# A nanobody against glutathione peroxidase

The target was glutathione peroxidase, a member of an enzyme family known for reducing peroxides. Its binding site consisted mostly of loops, with small contributions from strands and a helix.

Target sequence: MASIDSFSAPALAGEMVDFSRFRNQVVLIVNVASQCGYTPQYEGLEALYRDYKDRGFTVLGFPCDQFGHQEPGSASEIQDFCSRTYNVTFPLFAKIEVNGPHAHAIYTWLKNEKPGVLGTQGIKWNFTKFLLGRDGQVRARYGSSTKPEELRPAIEQALDDAPADPQP

Starting nanobody sequence: QVQLQESGGGLVQAGGSLRLSCAASGTDIDLYDMGWYRQAPGKERELVAGIEPDGGAGYADSVKSRFTISRDNAKNTVYLQMNSLKPEDTAVYYCAATHEESEDYLYWGQGTQVTVSS

Modelled complex:
């Protein structure tokens, strides 16, 4: 019976974030990297965040170095890159693993809920996306080549659904 | 780019076994998820099994414990061992592969027919 509010993770800046704060929001979870051919997707992710955040949407970015060693930097180097190059304002978290025995618990859960197109669980590359509905449950998984702009219909549909908890 | 050729299909009695092979060419499969779909007449193509580069496998509920997917990266080949076959397993079986950077796109083989008689 896990949902998004069962998890926590340290923010990139260091403070622990309890994900119960994302209750009743539509959430896009993305493993990210600063040295990847898909890194320009930060721009599209930021646009989604700014366009929808006032309607109950957020993006949670998890830096990960497991794919081609494309996120080798420290937390301060990652923060400098994201703010300087893409003016990222959505939440970023401390670097994690998404595959293997040391994968963060939220990714173990995400992968079990939504396997890839061939039914395997492993994250395949940078900028893999998971969309969660207002009920805190995983709705969909999208591969790296799916651009953030392509997600707008799915985000709009999820935002239009009734909240799991209709009051604050 | 990657080309996939299935073999090993045929006619088999219920309860029998077959082993399908999928030989890949045009690239090494050691970075690819590989798998099998099947399509019965008049039905949509459905996932049967998938296997990651490191051997992690997933199966459709309808074939769990009866089918085993495996890969031999040195031979650039994926296998589907099908045991305890049922008439409901009758279909064209397609080998499939993902691109390493885009799990949403599948390369397809030509298919091999499996027919399970009662």
């Amino acid at each position: 019976m896990a949902s998004i509010d069962s998890f926590s993770a340290p923010a990139l800046a260091g403070e622990m974030v309890d994900f119960s704060r994302f209750r009743n929001q539509v959430v896009l979870i993305v493993n990210v990297a600063s040295q990847c051919g898909y890194t320009p997707q930060y721009e599209g992710l930021e646009a989604l965040y700014r366009d929808y955040k006032d309607r109950g949407f957020t993006v949670l970015g998890f830096p990960c170095d497991q794919f081609g060693h494309q996120e080798p930097g420290s937390a301060s180097e990652i923060q400098d890159f994201c703010s300087r190059t893409y003016n990222v304002t959505f939440p970023l978290f401390a670097k994690i693993e998404v595959n293997g025995p040391h994968a963060h618990a939220i990714y173990t859960w995400l992968k079990n809920e939504k396997p890839g197109v061939l039914g395997t669980q492993g994250i395949k590359w940078n900028f893999t996306k998971f969309l969660l509905g207002r009920d805190g449950q995983v709705r969909a998984r999208y591969g790296s080549s799916t651009k953030p702009e392509e997600l707008r219909p799915a985000i709009e549909q999820a935002l239009d659904d009734a909240p799991a908890d209709p009051q604050p | 780019q990657v080309q996939l050729q299935e073999s090993g299909g045929g006619l088999v009695q219920a309860g029998g076994s077959l082993r399908l092979s999928c030989a890949a060419s045009g690239t090494d499969i050691d970075l690819y998820d590989m798998g099998w779909y099947r399509q019965a007449p008049g039905k949509e193509r459905e996932l049967v099994a998938g296997i990651e580069p490191d051997g992690g496998a997933g199966y459709a509920d309808s074939v769990k414990s009866r089918f085993t997917i495996s890969r031999d990266n040195a031979k650039n080949t994926v296998y589907l061992q099908m045991n305890s076959l049922k008439p409901e397993d009758t279909a064209v079986y397609y080998c499939a592969a993902t691109h390493e950077e885009s799990e949403d796109y599948l390369y397809w083989g030509q298919g091999t027919q499996v027919t399970v008689s009662s």

Numbering runs sequentially along each chain and follows no antibody scheme. All structures and binding outcomes here were predicted by computer, and none was measured.

In the starting model, the nanobody's framework and its three binding loops (CDR1, CDR2 and CDR3) met the target stretch from V117 to W125, while CDR3 also reached target residues between R141 and T146. Each round made substitutions in the running best nanobody, initially the starting design, and was judged against it.

## Round 1: T98Y and S102R

The CDR3 substitutions T98Y and S102R were together predicted to be very harmful. T98 had rested against target L118, and S102 had hydrogen-bonded to target S145. The variant could not be placed reliably, so its contacts were unknown. Both new side chains were much larger and may have crowded the interface, but neither could be blamed alone.

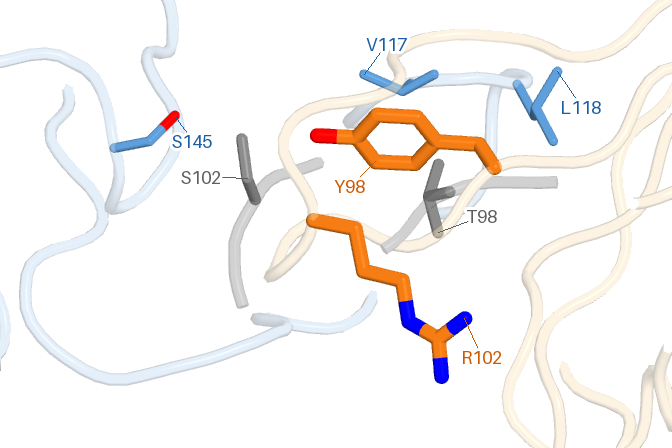
T98Y and S102R near target V117, L118 and S145, with old side chains in gray, new ones in orange and target residues in blue. Throughout, dashed lines are the polar contacts of just the one model drawn; the discussion ignores those that don't recur across predictions.

## Round 2: D33I

D33I, in CDR1, was predicted to be severely harmful. The aspartate had hydrogen-bonded to target T120 and lain against target K124, forming a salt bridge with it. No dependable pose emerged for the variant. Isoleucine can supply neither polar interaction, which probably accounted for the loss.

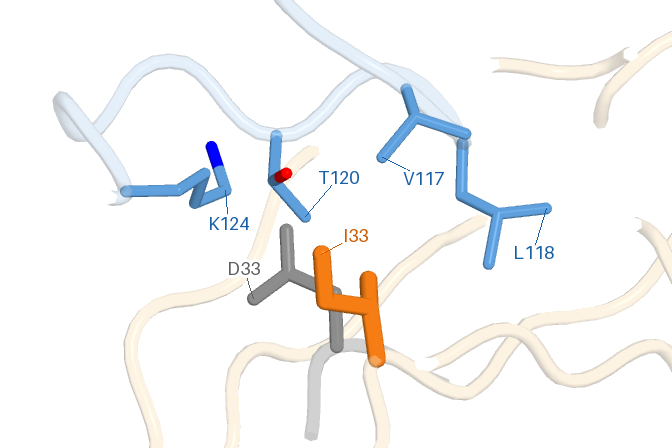
D33I with target V117, L118, T120 and K124.

## Round 3: A96D and L106F

Combining A96D and L106F in CDR3 was predicted to do great harm. A96 had only grazed target L118, while L106 had nestled against target V117 and L118. The new arrangement was uncertain. A charge beside this hydrophobic patch could have been costly, as could a rigid ring in place of leucine.

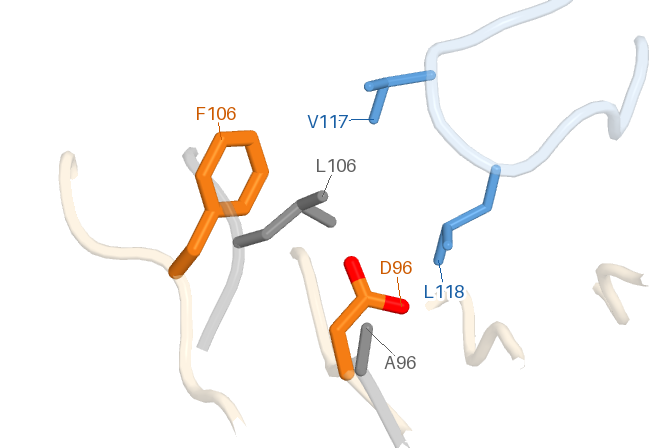
A96D and L106F near target V117 and L118, with the variant overlaid on the earlier design's pose.

## Round 4: E101R

The CDR3 charge reversal E101R was predicted to be harmful. Glutamate had lain against target W125. Arginine can stack on tryptophan, but no trustworthy pose supported that here, and the contacts left the loss unexplained.

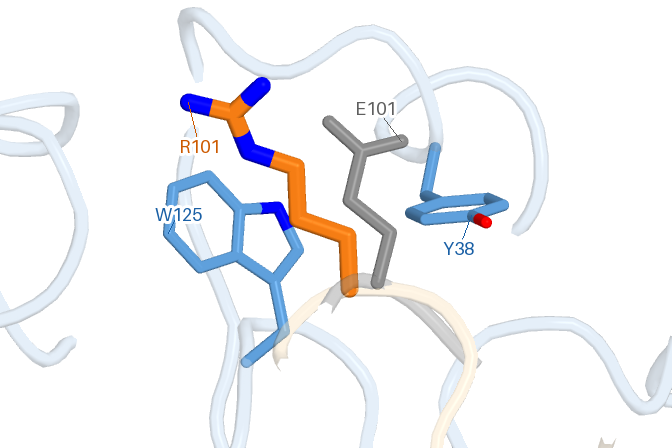
E101R beside target Y38 and W125.

## Round 5: G58L and E101M

G58L in CDR2 and E101M in CDR3 came out as very harmful in the prediction. G58 had been in marginal contact with target G119, and E101 had leaned on target W125. The variant's position was unresolved. Leucine may have needed room that glycine did not, although its effect could not be separated from methionine's.

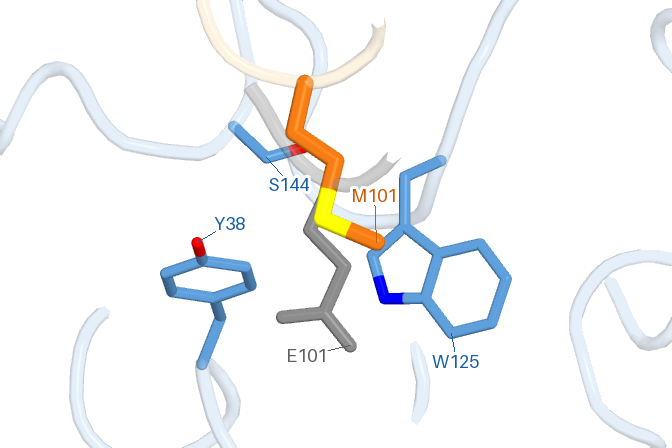
E101M with target Y38, W125 and S144.

## Round 6: S102V and L106F

Severe harm was predicted for S102V with L106F, both in CDR3. Valine lacked the hydroxyl with which serine could bond to target S145, and phenylalanine replaced the leucine lying on target V117 and L118. No reliable new contacts could be read. L106F had now appeared in two poor variants, which cast suspicion on it without isolating it.

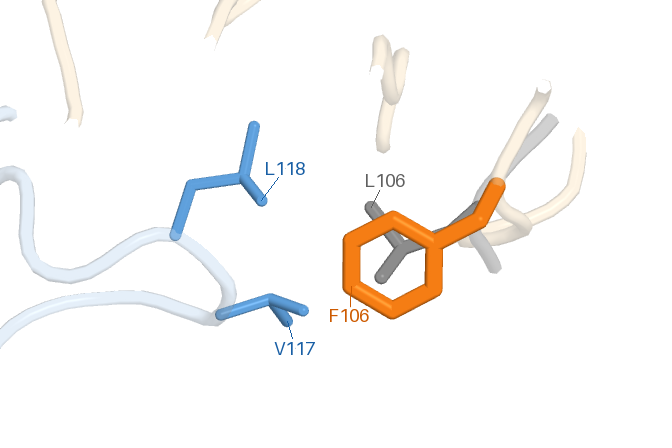
L106F beside target V117 and L118.

## Round 7: E101L and E103P

The CDR3 pair E101L and E103P was predicted to be highly harmful. E101 had contacted target W125, while E103 had lain against target K124 and G143 and formed a salt bridge with target R141. The variant had no credible pose. Proline removed the charge needed for that bridge and may have distorted the loop, though leucine could also have contributed. The starting design remained the running best.

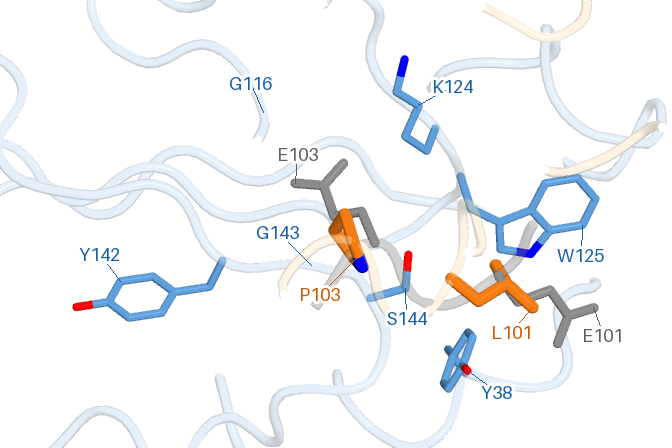
E101L and E103P among target residues including K124, W125 and G143.

## Round 8: E100Y and S102D

E100Y and S102D, both in CDR3, were predicted to be helpful. Where E100 had only brushed target K124 and W125, tyrosine settled against both. D102 kept the hydrogen bond to target S145 and added closer packing with it. Fuller contact at either position could have explained the gain, and both substitutions entered the running best.

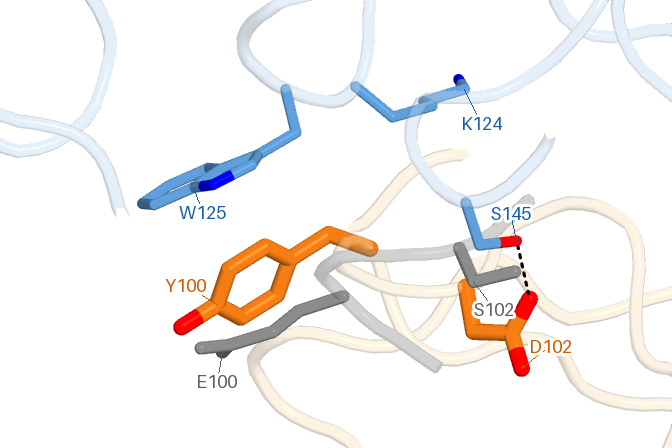
E100Y and S102D with target K124, W125 and S145.

## Round 9: E101Q

The prediction for E101Q in CDR3 was that it helped. Before and after, the residue hydrogen-bonded through its backbone to target Y38 and rested on target W125, so the contacts did not explain the gain. Glutamine preserves glutamate's shape without its charge, which may have suited an acidic loop lying against an aromatic ring. The earlier result with arginine suggested that simply removing the acid was not enough. Q101 was carried forward.

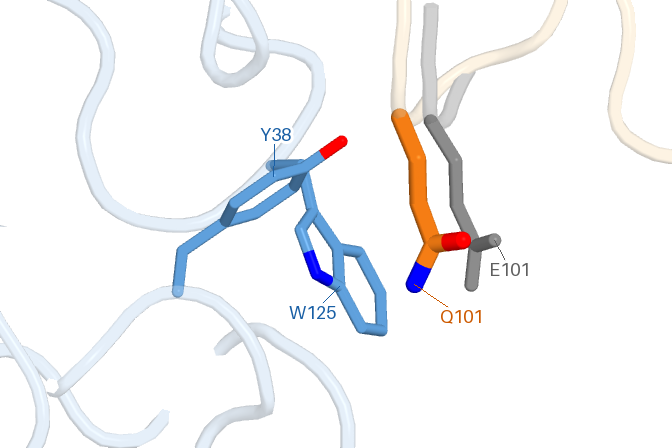
E101Q beside target Y38 and W125.

## Round 10: D33E and E52M

Together, D33E in CDR1 and E52M in CDR2 were predicted to be very harmful. E33 retained the hydrogen bond to target T120 and the salt bridge to target K124, but its packing shifted from that lysine to target L118 and T120.

E52 had touched target T120, hydrogen-bonded to the target backbone at Q121 and G122, and formed its own salt bridge with K124. Methionine lay against target T120, G122 and K124 with none of those polar bonds. Their loss was a plausible cause, although the longer acid at binder position 33 may also have mattered.

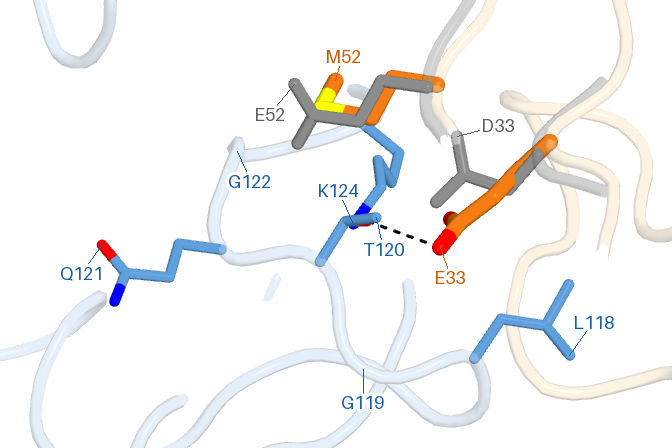
D33E and E52M along the target loop, including L118, T120, G122 and K124.

## Round 11: D33W and G50S

D33W in CDR1 with G50S in CDR2 was predicted to be strongly harmful. D33 had bonded to target T120 and K124, and G50 had shared a backbone-to-backbone hydrogen bond with target L118. The variant could not be positioned with confidence. Tryptophan exchanged charge for bulk, while even serine's small side chain might have hindered the close approach of the backbones.

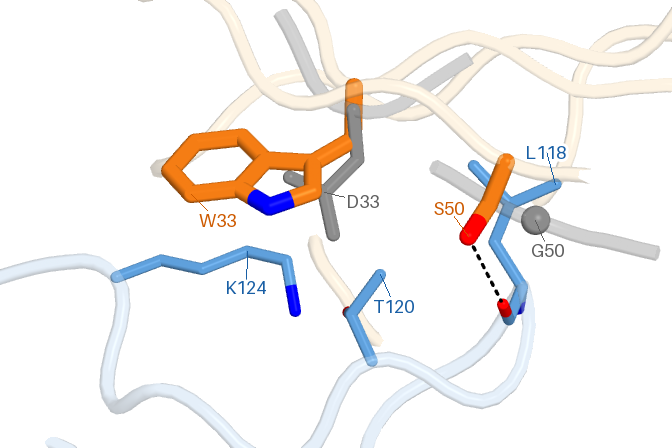
D33W and G50S with target L118, T120 and K124.

## Round 12: Y100L

Y100L, in CDR3, was predicted to be helpful. In the running best, tyrosine now rested on target W125 alone, whereas leucine lay against target K124. Lysine has a hydrocarbon stem beneath its charged tip, and leucine may have fitted that surface while the binder's acids held the charge. L100 joined the running best.

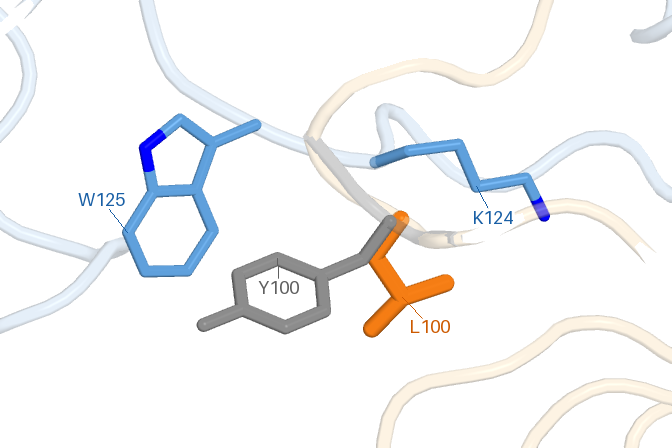
Y100L beside target K124 and W125.

## Round 13: M34L and D102E

M34L in CDR1 and D102E in CDR3 made a pair that was predicted to be harmful. Binder position 34 only skimmed target L118 with either side chain. E102 still touched target S145 but lost the hydrogen bond, suggesting that the longer acid was poorly aligned. An effect of M34L within the nanobody could not be excluded.

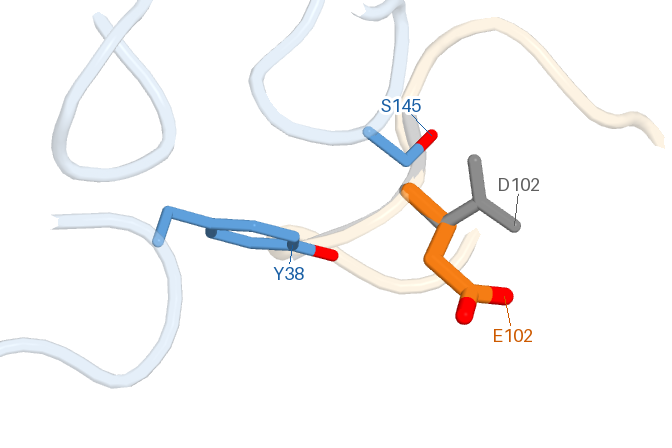
D102E with target Y38 and S145.

## Round 14: G56K

G56K, in CDR2, was predicted to be harmless, leaving the design about level with the running best. Glycine and lysine alike made only glancing contact with target T120, consistent with a position at the rim of the interface. The substitution was not kept.

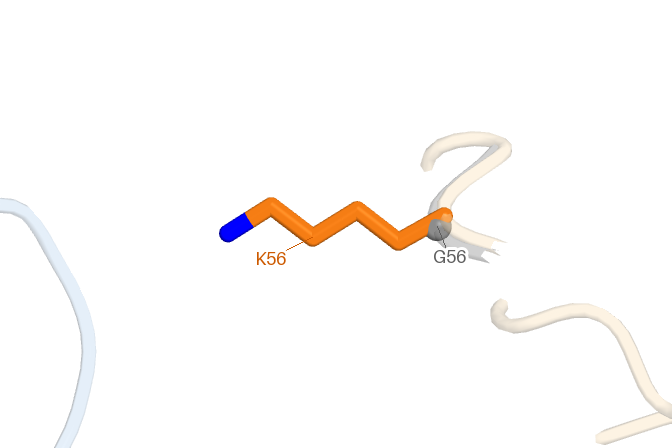
G56K, with no target residue near enough to be drawn.

## Round 15: E52N

The CDR2 substitution E52N was predicted to be very harmful. Asparagine stayed against target T120 but lost both the hydrogen bond to the backbone of target G122 and the salt bridge with target K124. As with methionine, contact survived while the polar bonds vanished, suggesting that this position needed glutamate's reach and charge.

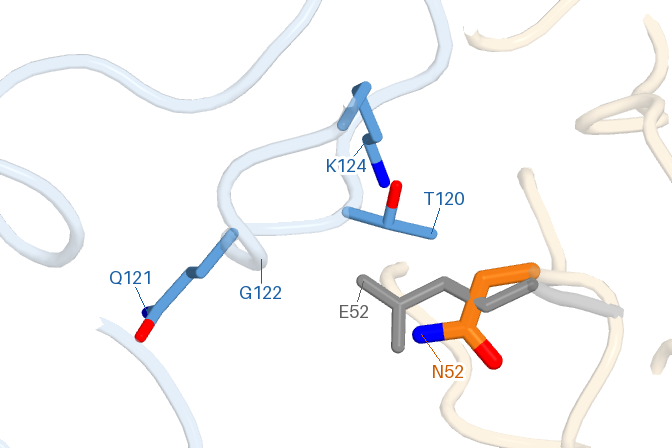
E52N with target T120, Q121, G122 and K124.

## The resulting design

The overall best design came from round 12 and differed from the start by E100L, E101Q and S102D. Its predicted binding was far better than the starting design's, and its interface was modelled with confidence.

Final sequence: QVQLQESGGGLVQAGGSLRLSCAASGTDIDLYDMGWYRQAPGKERELVAGIEPDGGAGYADSVKSRFTISRDNAKNTVYLQMNSLKPEDTAVYYCAATHLQDEDYLYWGQGTQVTVSS

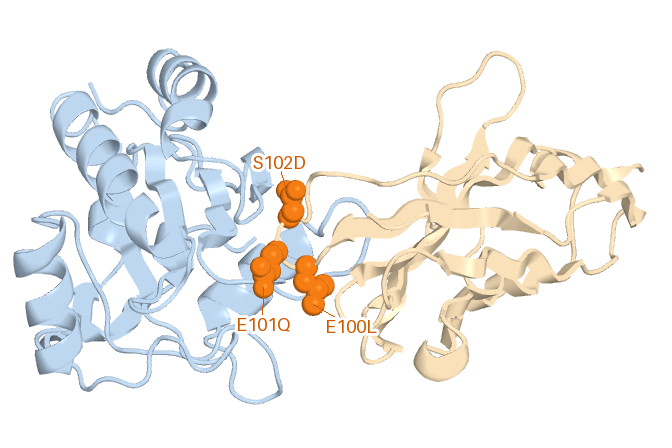
The whole final complex, with the target in pale blue, the binder in pale orange and side chains that differ from the start as orange spheres.

## What this target wants from a binder

The predictions favored acids facing the target's basic residues, with binder D33 and E52 at target K124 and binder E103 at target R141. Single substitutions supported D33 and E52 most directly. Around the target's hydrophobic V117 and L118, the favored design retained binder Y37, L47, G50, T98 and L106, although none was varied alone and the framework residues Y37 and L47 were never changed.

The predicted gains lay in CDR3, with leucine at 100 against target K124, neutral glutamine at 101 against target W125, and a short hydrogen-bonding residue at 102 facing target S145. Aspartate at 102 was tested only with a partner, and binder D104, which bonded to target G143 and T146, was never varied.

The predictions argued against trading the acids at binder positions 33 and 52 for neutral side chains, and against arginine at 101. Less certainly, because the evidence came from paired substitutions, they discouraged proline at 103 and added bulk or charge around target L118.